# Shaping a minibinder against a DUF4279 protein

A tyrosine projects from a β-strand of our target, a DUF4279 domain-containing protein from Pseudomonadota. Around it lies a site built from strands, loops and helices, and facing that site is a 63-residue minibinder. All structures and outcomes here come from computer prediction, and none from experiment.

Target sequence: MHHEDTTLASNKGRAYFGLSGYHFNPDDITRLIGLEPTKTNAAGASGALDKPVISTWEMSTEEVTDDVDIYVLTDLLTKQIEPVKDKIIQVIESHNLSPRLGVELTLSIDKDEECPEVGFGGRTTRLMSEIGAFINVDYKLSERI

Starting binder: PLRDIEVLSVDEVRHPDGSLTISVQLRLLEPPDWFPLIIRGDDLYLRSPEGEVRIAYVERRRR

This is the structural model for those sequences.
């Protein structure tokens, strides 16, 4: 029983940088970039499809469940990716990949008072623009409508 | 300046538990030095020195 001034502690957030494309082996991307991904999905794992099969290669932060600060999360990814920017651009071109920087946020909105700012510093926006990445923002609202 | 982005899509998914996920995909037309997005209610806003501009929203009636 307690009072909900701690509602912000129930927000959850993570950031990720992902590459997606058709029929590529994520292990090739790891080798070419020299950076270990957090998560991959290879096309064959989903079974045979009538349509092109999508594979993914992703770098993700841990999901933060207390004191969510999106700037910190996206800055962390930027620092990890920036040193290998040219290799990322090369694999995007050679493997026809779609790059993206994403934020996933789950909001506890019992109070609707404090949402984390979804923010990106200039280092991040310049890096993503050079890579040609889309920006994805996903936010989940509990029991709102 | 407030239009240095392109909103490519806004999608909503209602889950069986009653929650709602809003997914926004953006393209940066020119990379800003700082890019703050604010969630107010269901909507996504870009904050600037001139104020806040709504860049994504869930289609619903306001009465």
């Amino acid at each position: 029983m307690h009072h909900e001034d701690t509602t912000l502690a129930s927000n959850k957030g993570r950031a990720y940088f992902g590459l997606s494309g058709y029929h590529f082996n994520p292990d090739d991307i790891t080798r070419l970039i020299g950076l270990e991904p957090t998560k991959t999905n290879a096309a064959g794992a989903s079974g045979a499809l009538d349509k092109p099969v999508i594979s993914t290669w992703e770098m993700s932060t841990e999901e933060v469940t207390d004191d969510v600060d999106i700037y910190v999360l996206t800055d962390l990814l930027t620092k990890q990716i920036e040193p290998v920017k040219d290799k990322i651009i090369q694999v995007i071109e050679s493997h026809n990949l779609s790059p993206r920087l994403g934020v996933e946020l789950t909001l506890s909105i019992d109070k609707d008072e404090e949402c984390p700012e979804v923010g990106f510093g200039g280092r991040t926006t310049r890096l993503m623009s050079e890579i040609g990445a889309f920006i994805n923002v996903d936010y989940k609202l509990s029991e709102r409508i | 300046p407030l239009r240095d982005i392109e909103v490519l899509s806004v999608d909503e998914v209602r889950h069986p538990d009653g929650s709602l996920t809003i997914s926004v995909q953006l393209r940066l037309l020119e990379p800003p030095d700082w890019f703050p997005l604010i969630i107010r209610g269901d909507d996504l806003y870009l904050r600037s020195p001139e104020g806040e501009v709504r860049i994504a929203y869930v289609e619903r009636r306001r009465r």

The tyrosine is the target's Tyr139. The binder's second strand pairs with the target from Ile135 to Leu141, its third strand pairs with Val118 and Phe120, and the loop between them rests on the helix carrying Thr125. Residues numbered above 63 always belong to the target. Each variant modifies the running best and is compared with it.

## 1. V24Q

V24Q is computed to be unfavorable. On the binder's second strand, glutamine keeps valine's backbone hydrogen bond to the target's Val137 and adds a hydrogen bond to Tyr139, while binder Ile38 loses contact with Glu117. A compact, β-branched valine probably suits this strand better than a long polar side chain.

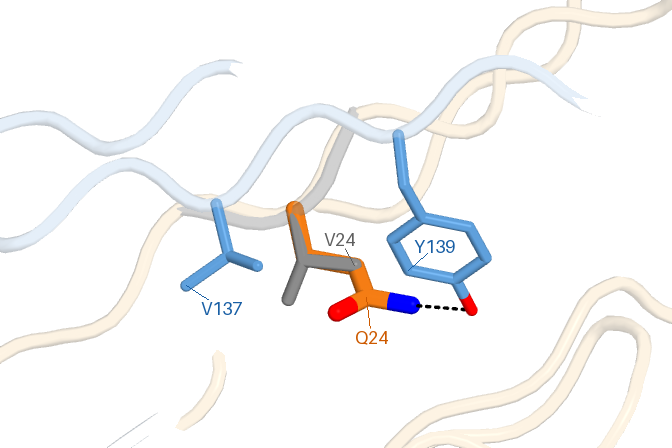
V24Q beside Val137 and Tyr139, with the old side chain in gray, the new one in orange and target residues in blue. Dashes in these pictures mark polar contacts in a single prediction; the description keeps to bonds found in a majority of the models.

## 2. T21S

The prediction for T21S is neutral. Threonine and serine alike only graze the target's Tyr139 and Lys140 from the second strand, so the missing methyl group seems to matter little. The starting design remains the running best.

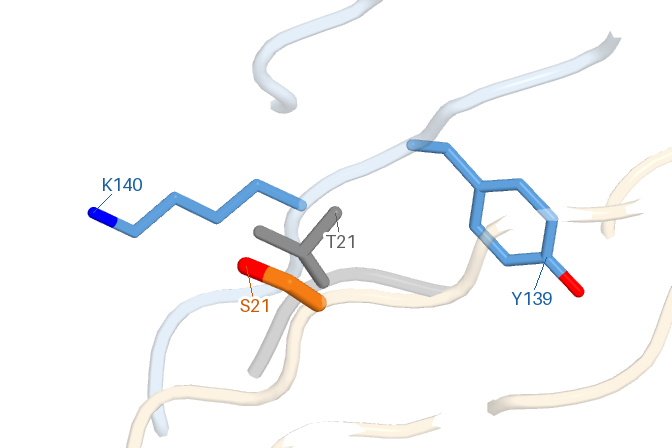
T21S near the target's Tyr139 and Lys140.

## 3. Y57H

Y57H is computed to be favorable and becomes the running best. Neither residue, on the binder's fifth strand, makes lasting contact with the target.

Elsewhere, binder Leu20 gains packing against Leu141, Leu28 against Ser129 and Phe35 against Ile135. Binder Ser19 and Ile22 lose their packing on Lys140 and Tyr139, and Trp34 loses its hydrogen bond to Tyr71. The effect looks indirect, and these shifts do not clearly explain it.

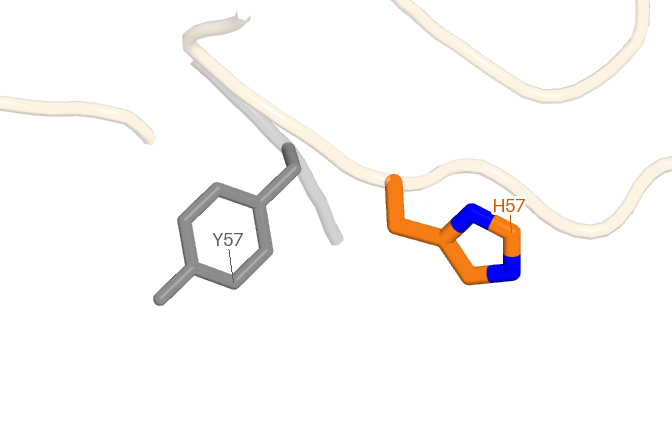
Y57H, with no target residue close enough to be drawn.

## 4. E30A

With E30A, the computed result hardly moves, and the replacement is set aside. This binder loop position has no stable target contact with or without its charge. Binder Ile22 returns to Tyr139, to no evident benefit.

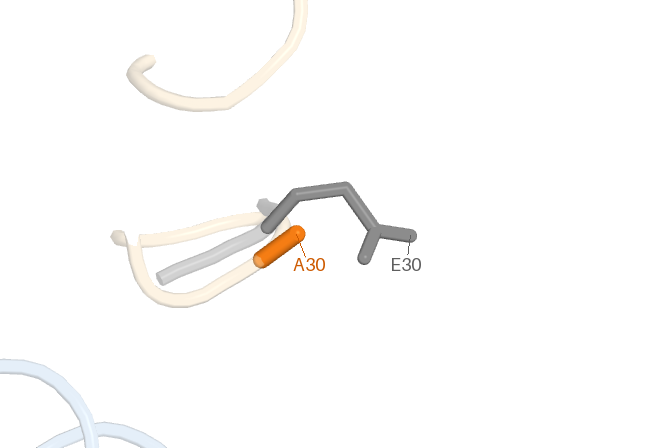
E30A, with no target residue near enough to show.

## 5. T21S and P36A

Together, T21S and P36A are computed to be favorable, and both join Y57H in the running best. Binder Ser21 still only brushes Tyr139 and Lys140. On the third strand, Pro36 packed against the target's Glu117, whereas alanine lightly touches Tyr71 and Glu117 through Gly119. Binder Ile22 regains Tyr139, and Leu28 leaves Ser129.

Removing proline frees a backbone NH and may let the strand relax. T21S was neutral on the starting design, which hints at P36A as the cause, but P36A is never tested alone.

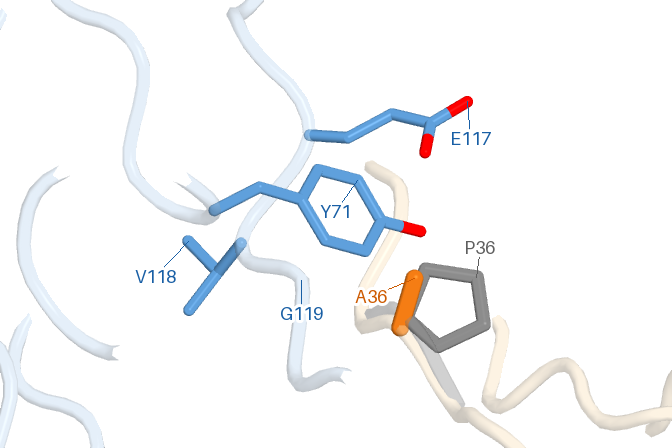
P36A near the target's Tyr71, Glu117, Val118 and Gly119.

## 6. V24Y

The computed effect of V24Y is unfavorable. Tyrosine keeps the backbone bond to the target's Val137 and packs against both Val137 and Tyr139, but binder Leu28 loses Ile135 and Leu44 loses Tyr139. As with glutamine, a larger residue gains contacts while others disappear, suggesting that there is little spare room here.

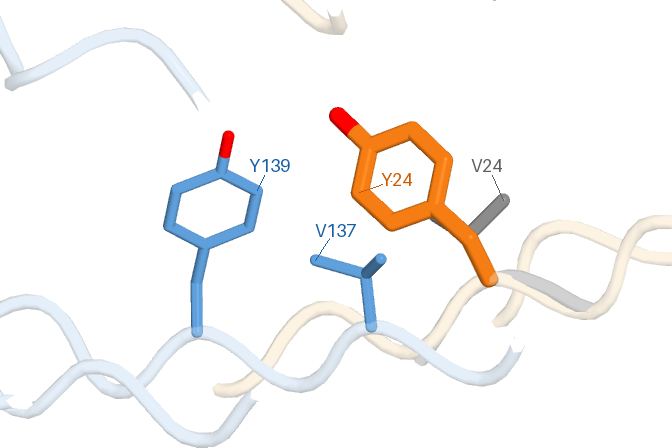
V24Y against the target's Val137 and Tyr139.

## 7. P32T and F35Y

Combining P32T with F35Y is computed to be unfavorable. In the binder's loop, Thr32 keeps the backbone hydrogen bond to the target's Thr125 but loses proline's packing there, and neighboring Pro31 loses that packing too. On the third strand, Tyr35 retains the backbone bond to Phe120 and contact with Thr125, yet no longer packs against Phe120 or Ile135.

Binder Arg27 gains Phe134, and Leu28 gains Met128 and Ser129. A looser loop or a hydroxyl in a nonpolar patch could explain the setback, and the variant cannot separate them.

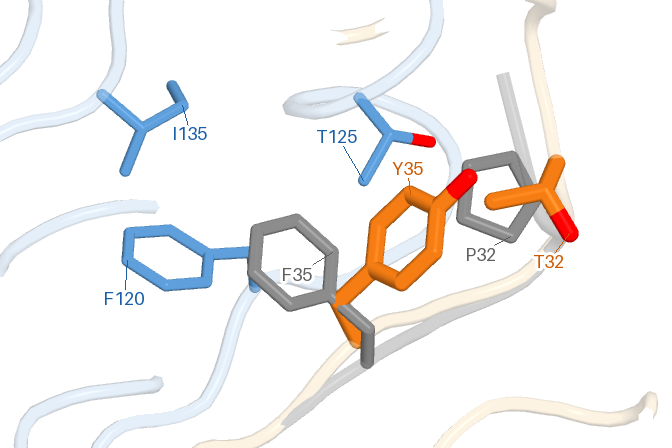
F35Y and P32T with the target's Phe120, Thr125 and Ile135.

## 8. W34M and I39L

W34M with I39L is computed to be neutral. In the loop, binder Met34 packs against the target's Tyr71, which tryptophan only skimmed. On the third strand, Leu39 keeps isoleucine's contacts with Cys115 and Tyr139 but gives up Leu141. These modest hydrophobic exchanges are not kept.

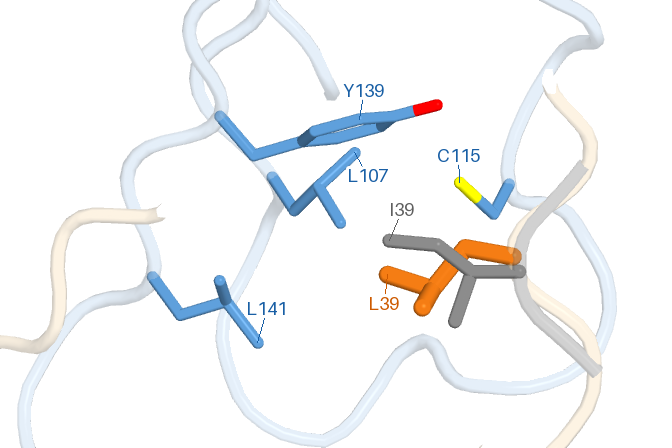
I39L among the target's Leu107, Cys115, Tyr139 and Leu141.

## 9. L37S

L37S makes no appreciable computed difference. Serine preserves the third strand's backbone bond to the target's Val118 and its packing on Val137, and adds hydrogen bonding to Tyr139. The polar gain may offset the loss of hydrophobic bulk. Leucine stays.

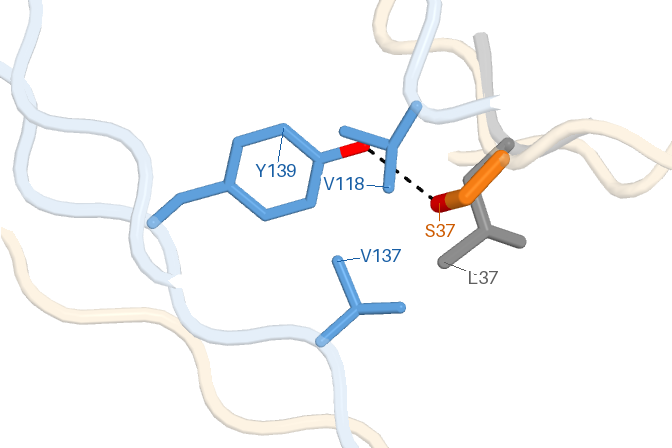
L37S beside the target's Val118, Val137 and Tyr139.

## 10. F35M

For F35M, the computed outcome is level with the running best. Methionine maintains the backbone bond to the target's Phe120 and packs on Phe120 and Ile135, losing Thr125. An aromatic ring appears dispensable here, though phenylalanine is retained.

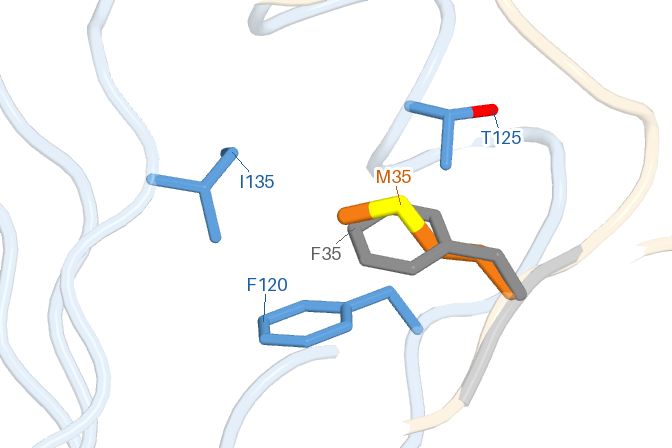
F35M with the target's Phe120, Thr125 and Ile135.

## 11. P1M and Q25E

P1M and Q25E are jointly computed to be neutral, and neither is adopted. The binder's first residue has no persistent target contact in either form. On the second strand, Gln25 packed on Phe134 and hydrogen-bonded to Asn136; glutamate exchanges these for a salt bridge with the target's Arg100, apparently an even trade.

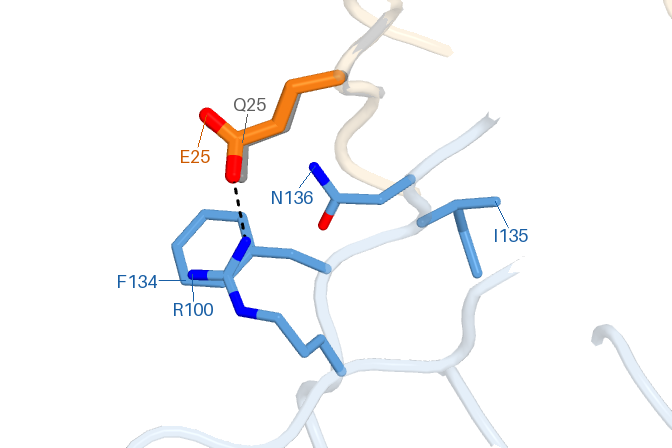
Q25E near the target's Arg100, Phe134, Ile135 and Asn136.

## 12. L28R and L37F

The pair L28R and L37F is computed to be strongly unfavorable. At the end of the binder's second strand, Arg28 still packs against the target's Thr125 but loses leucine's contact with Ile135. Phe37 keeps the backbone bond to Val118 and packing on Val137, adding packing against Val118 and Phe120.

Arginine may bring charge too near a hydrophobic patch, or phenylalanine may crowd the space between the paired strands. Either or both could be responsible.

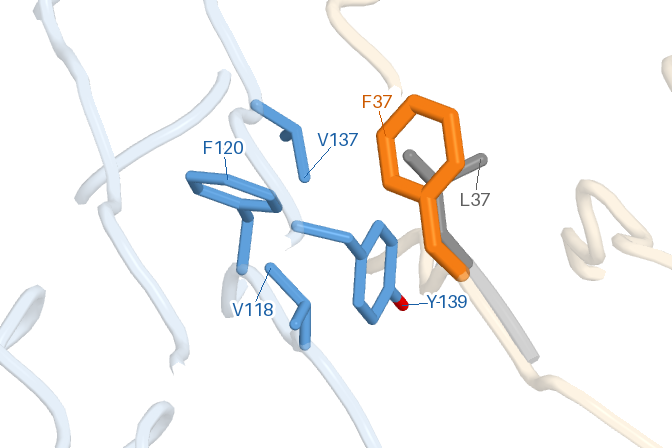
L37F among the target's Val118, Phe120, Val137 and Tyr139.

## 13. L28M

L28M leaves the prediction essentially unchanged. Methionine holds on to the target's Thr125 and swaps Ile135 for the helix residues Met128 and Ser129, while binder Arg27 gains Phe134. Losing Ile135 thus seems tolerable with this nonpolar side chain. The running best keeps leucine.

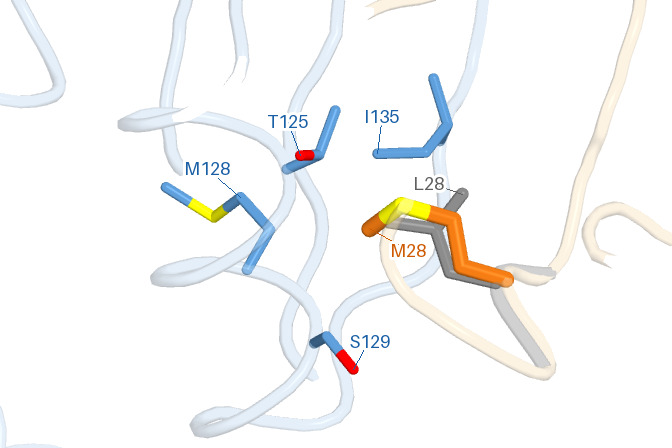
L28M near the target's Thr125, Met128, Ser129 and Ile135.

## 14. L20M

Replacement L20M is computed to be neutral. Early in the second strand, methionine keeps the backbone hydrogen bond to the target's Leu141 and adds packing against it. The extra contact brings no predicted advantage, so Leu20 stays.

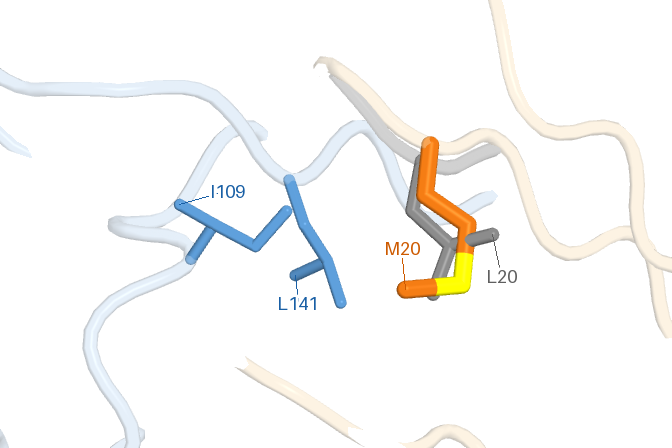
L20M beside the target's Ile109 and Leu141.

## 15. W34M

On its own, W34M has a negligible computed effect. Methionine again packs on the target's Tyr71, where tryptophan only brushed Tyr71 and Phe120 through Gly122. The large ring seems to contribute little, but replacing it gains nothing, and it remains.

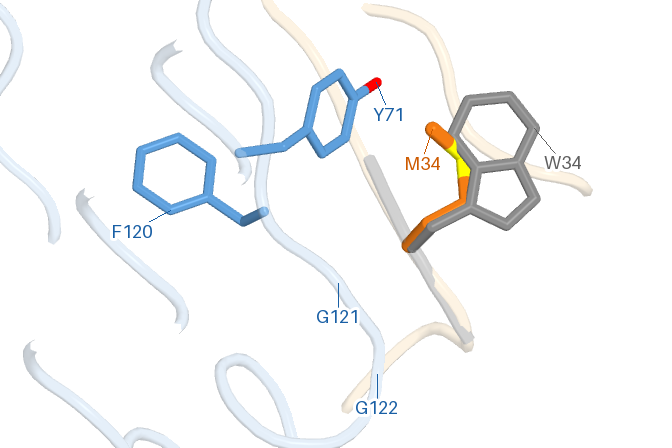
W34M near the target's Tyr71, Phe120, Gly121 and Gly122.

## 16. Q25F and F35I

Q25F plus F35I gives a neutral computed result and is not carried forward. Binder Phe25 packs on the target's Phe134 and Asn136, giving up glutamine's hydrogen bond. Ile35 keeps the backbone bond to Phe120 and packing on Phe120 and Thr125, but loses Ile135.

Elsewhere, binder Ser23 hydrogen-bonds to Asn136 and Arg60 to the Glu113 backbone, Arg27 gains Phe134, and Leu37 loses Val137. The gains and losses may cancel.

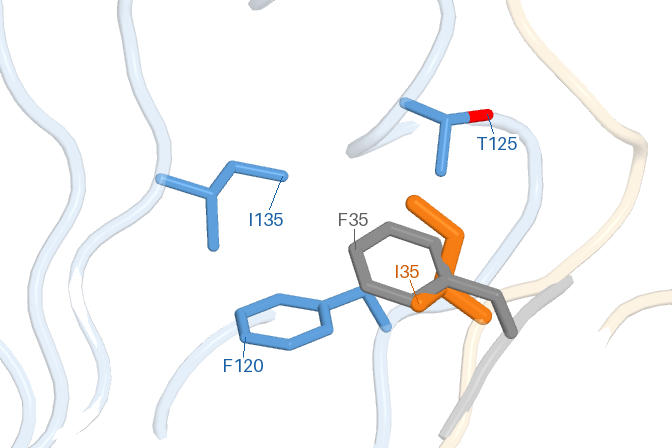
F35I with the target's Phe120, Thr125 and Ile135.

## 17. L8Q and F35L

When L8Q accompanies F35L, the computed change is negligible, and both are dropped. On the first strand, binder Gln8 packs against the target's Phe134 as leucine did, and Arg27 joins it. Leu35 keeps the backbone bond to Phe120 and packing on Phe120 and Thr125, losing Ile135. Like methionine and isoleucine, it preserves the Phe120 packing that tyrosine lost.

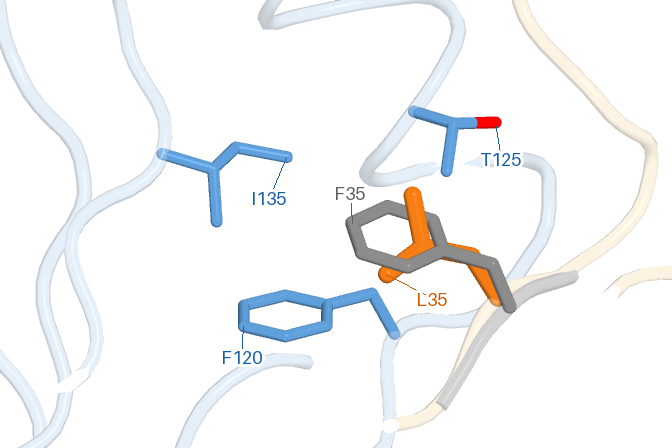
F35L with the target's Phe120, Thr125 and Ile135.

## 18. I39Y and R60Y

I39Y and R60Y together are computed to be neutral. Binder Tyr39 keeps the target's Cys115 and Leu141 and trades Tyr139 for Ile109. In the binder's tail, Arg60 packed only on Leu141; tyrosine also reaches Ile109, Ser142 and Glu143, hydrogen-bonding to the Ser142 and Glu143 backbone. This end of the site seems to accommodate rings without rewarding them, and neither is kept.

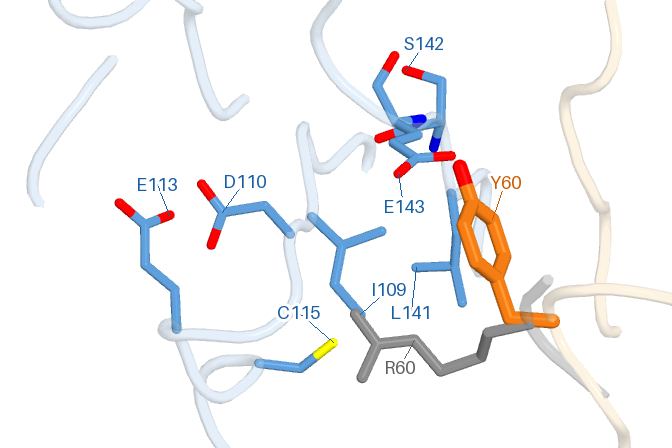
R60Y near the target's Ile109, Leu141, Ser142 and Glu143.

## 19. D33P

D33P is computed to be neither favorable nor unfavorable. Proline preserves the binder loop's backbone hydrogen bond to the target's Gly122, suggesting that the backbone matters more here than the side chain. Aspartate stays.

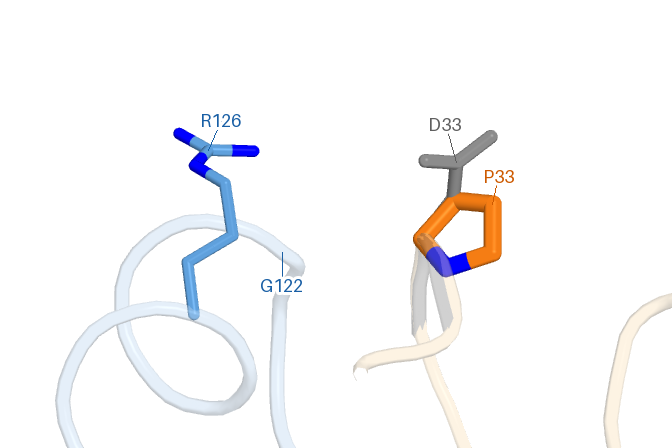
D33P near the target's Gly122 and Arg126.

## What the target wants

The best design overall carries T21S, P36A and Y57H. It is computed to be far more favorable than the start, with a confidently predicted interface.

Final binder: PLRDIEVLSVDEVRHPDGSLSISVQLRLLEPPDWFALIIRGDDLYLRSPEGEVRIAHVERRRR

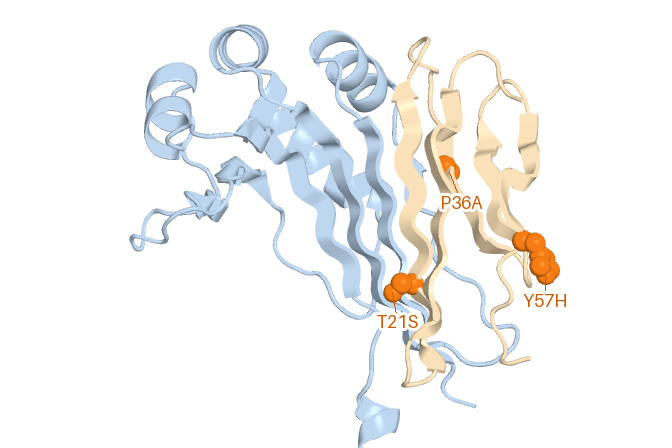
The final complex, with the target in pale blue, the binder in pale orange and side chains that differ from the start as orange spheres.

The predictions favor a binder anchored by backbone pairing. Binder positions 20, 22, 24 and 26 meet the target's Leu141, Tyr139, Val137 and Ile135, while 33, 35 and 37 meet Gly122, Phe120 and Val118.

Around that frame, they favor compact valine at binder position 24, leucine or methionine at 28, and a nonpolar residue against Phe120 at 35. Binder Pro31 and Pro32 cover the Thr125 helix, and Ile22, Ile39 and Leu44 gather around Tyr139. Position 37 accepts leucine or serine, and positions 25, 33, 34 and 39 tolerate varied side chains. His57, and Ala36 together with Ser21, are favored despite little direct contact.

The models argue against glutamine or tyrosine at 24, against P32T with F35Y, and most strongly against L28R with L37F. On this target, extra contacts alone are a poor guide to predicted binding.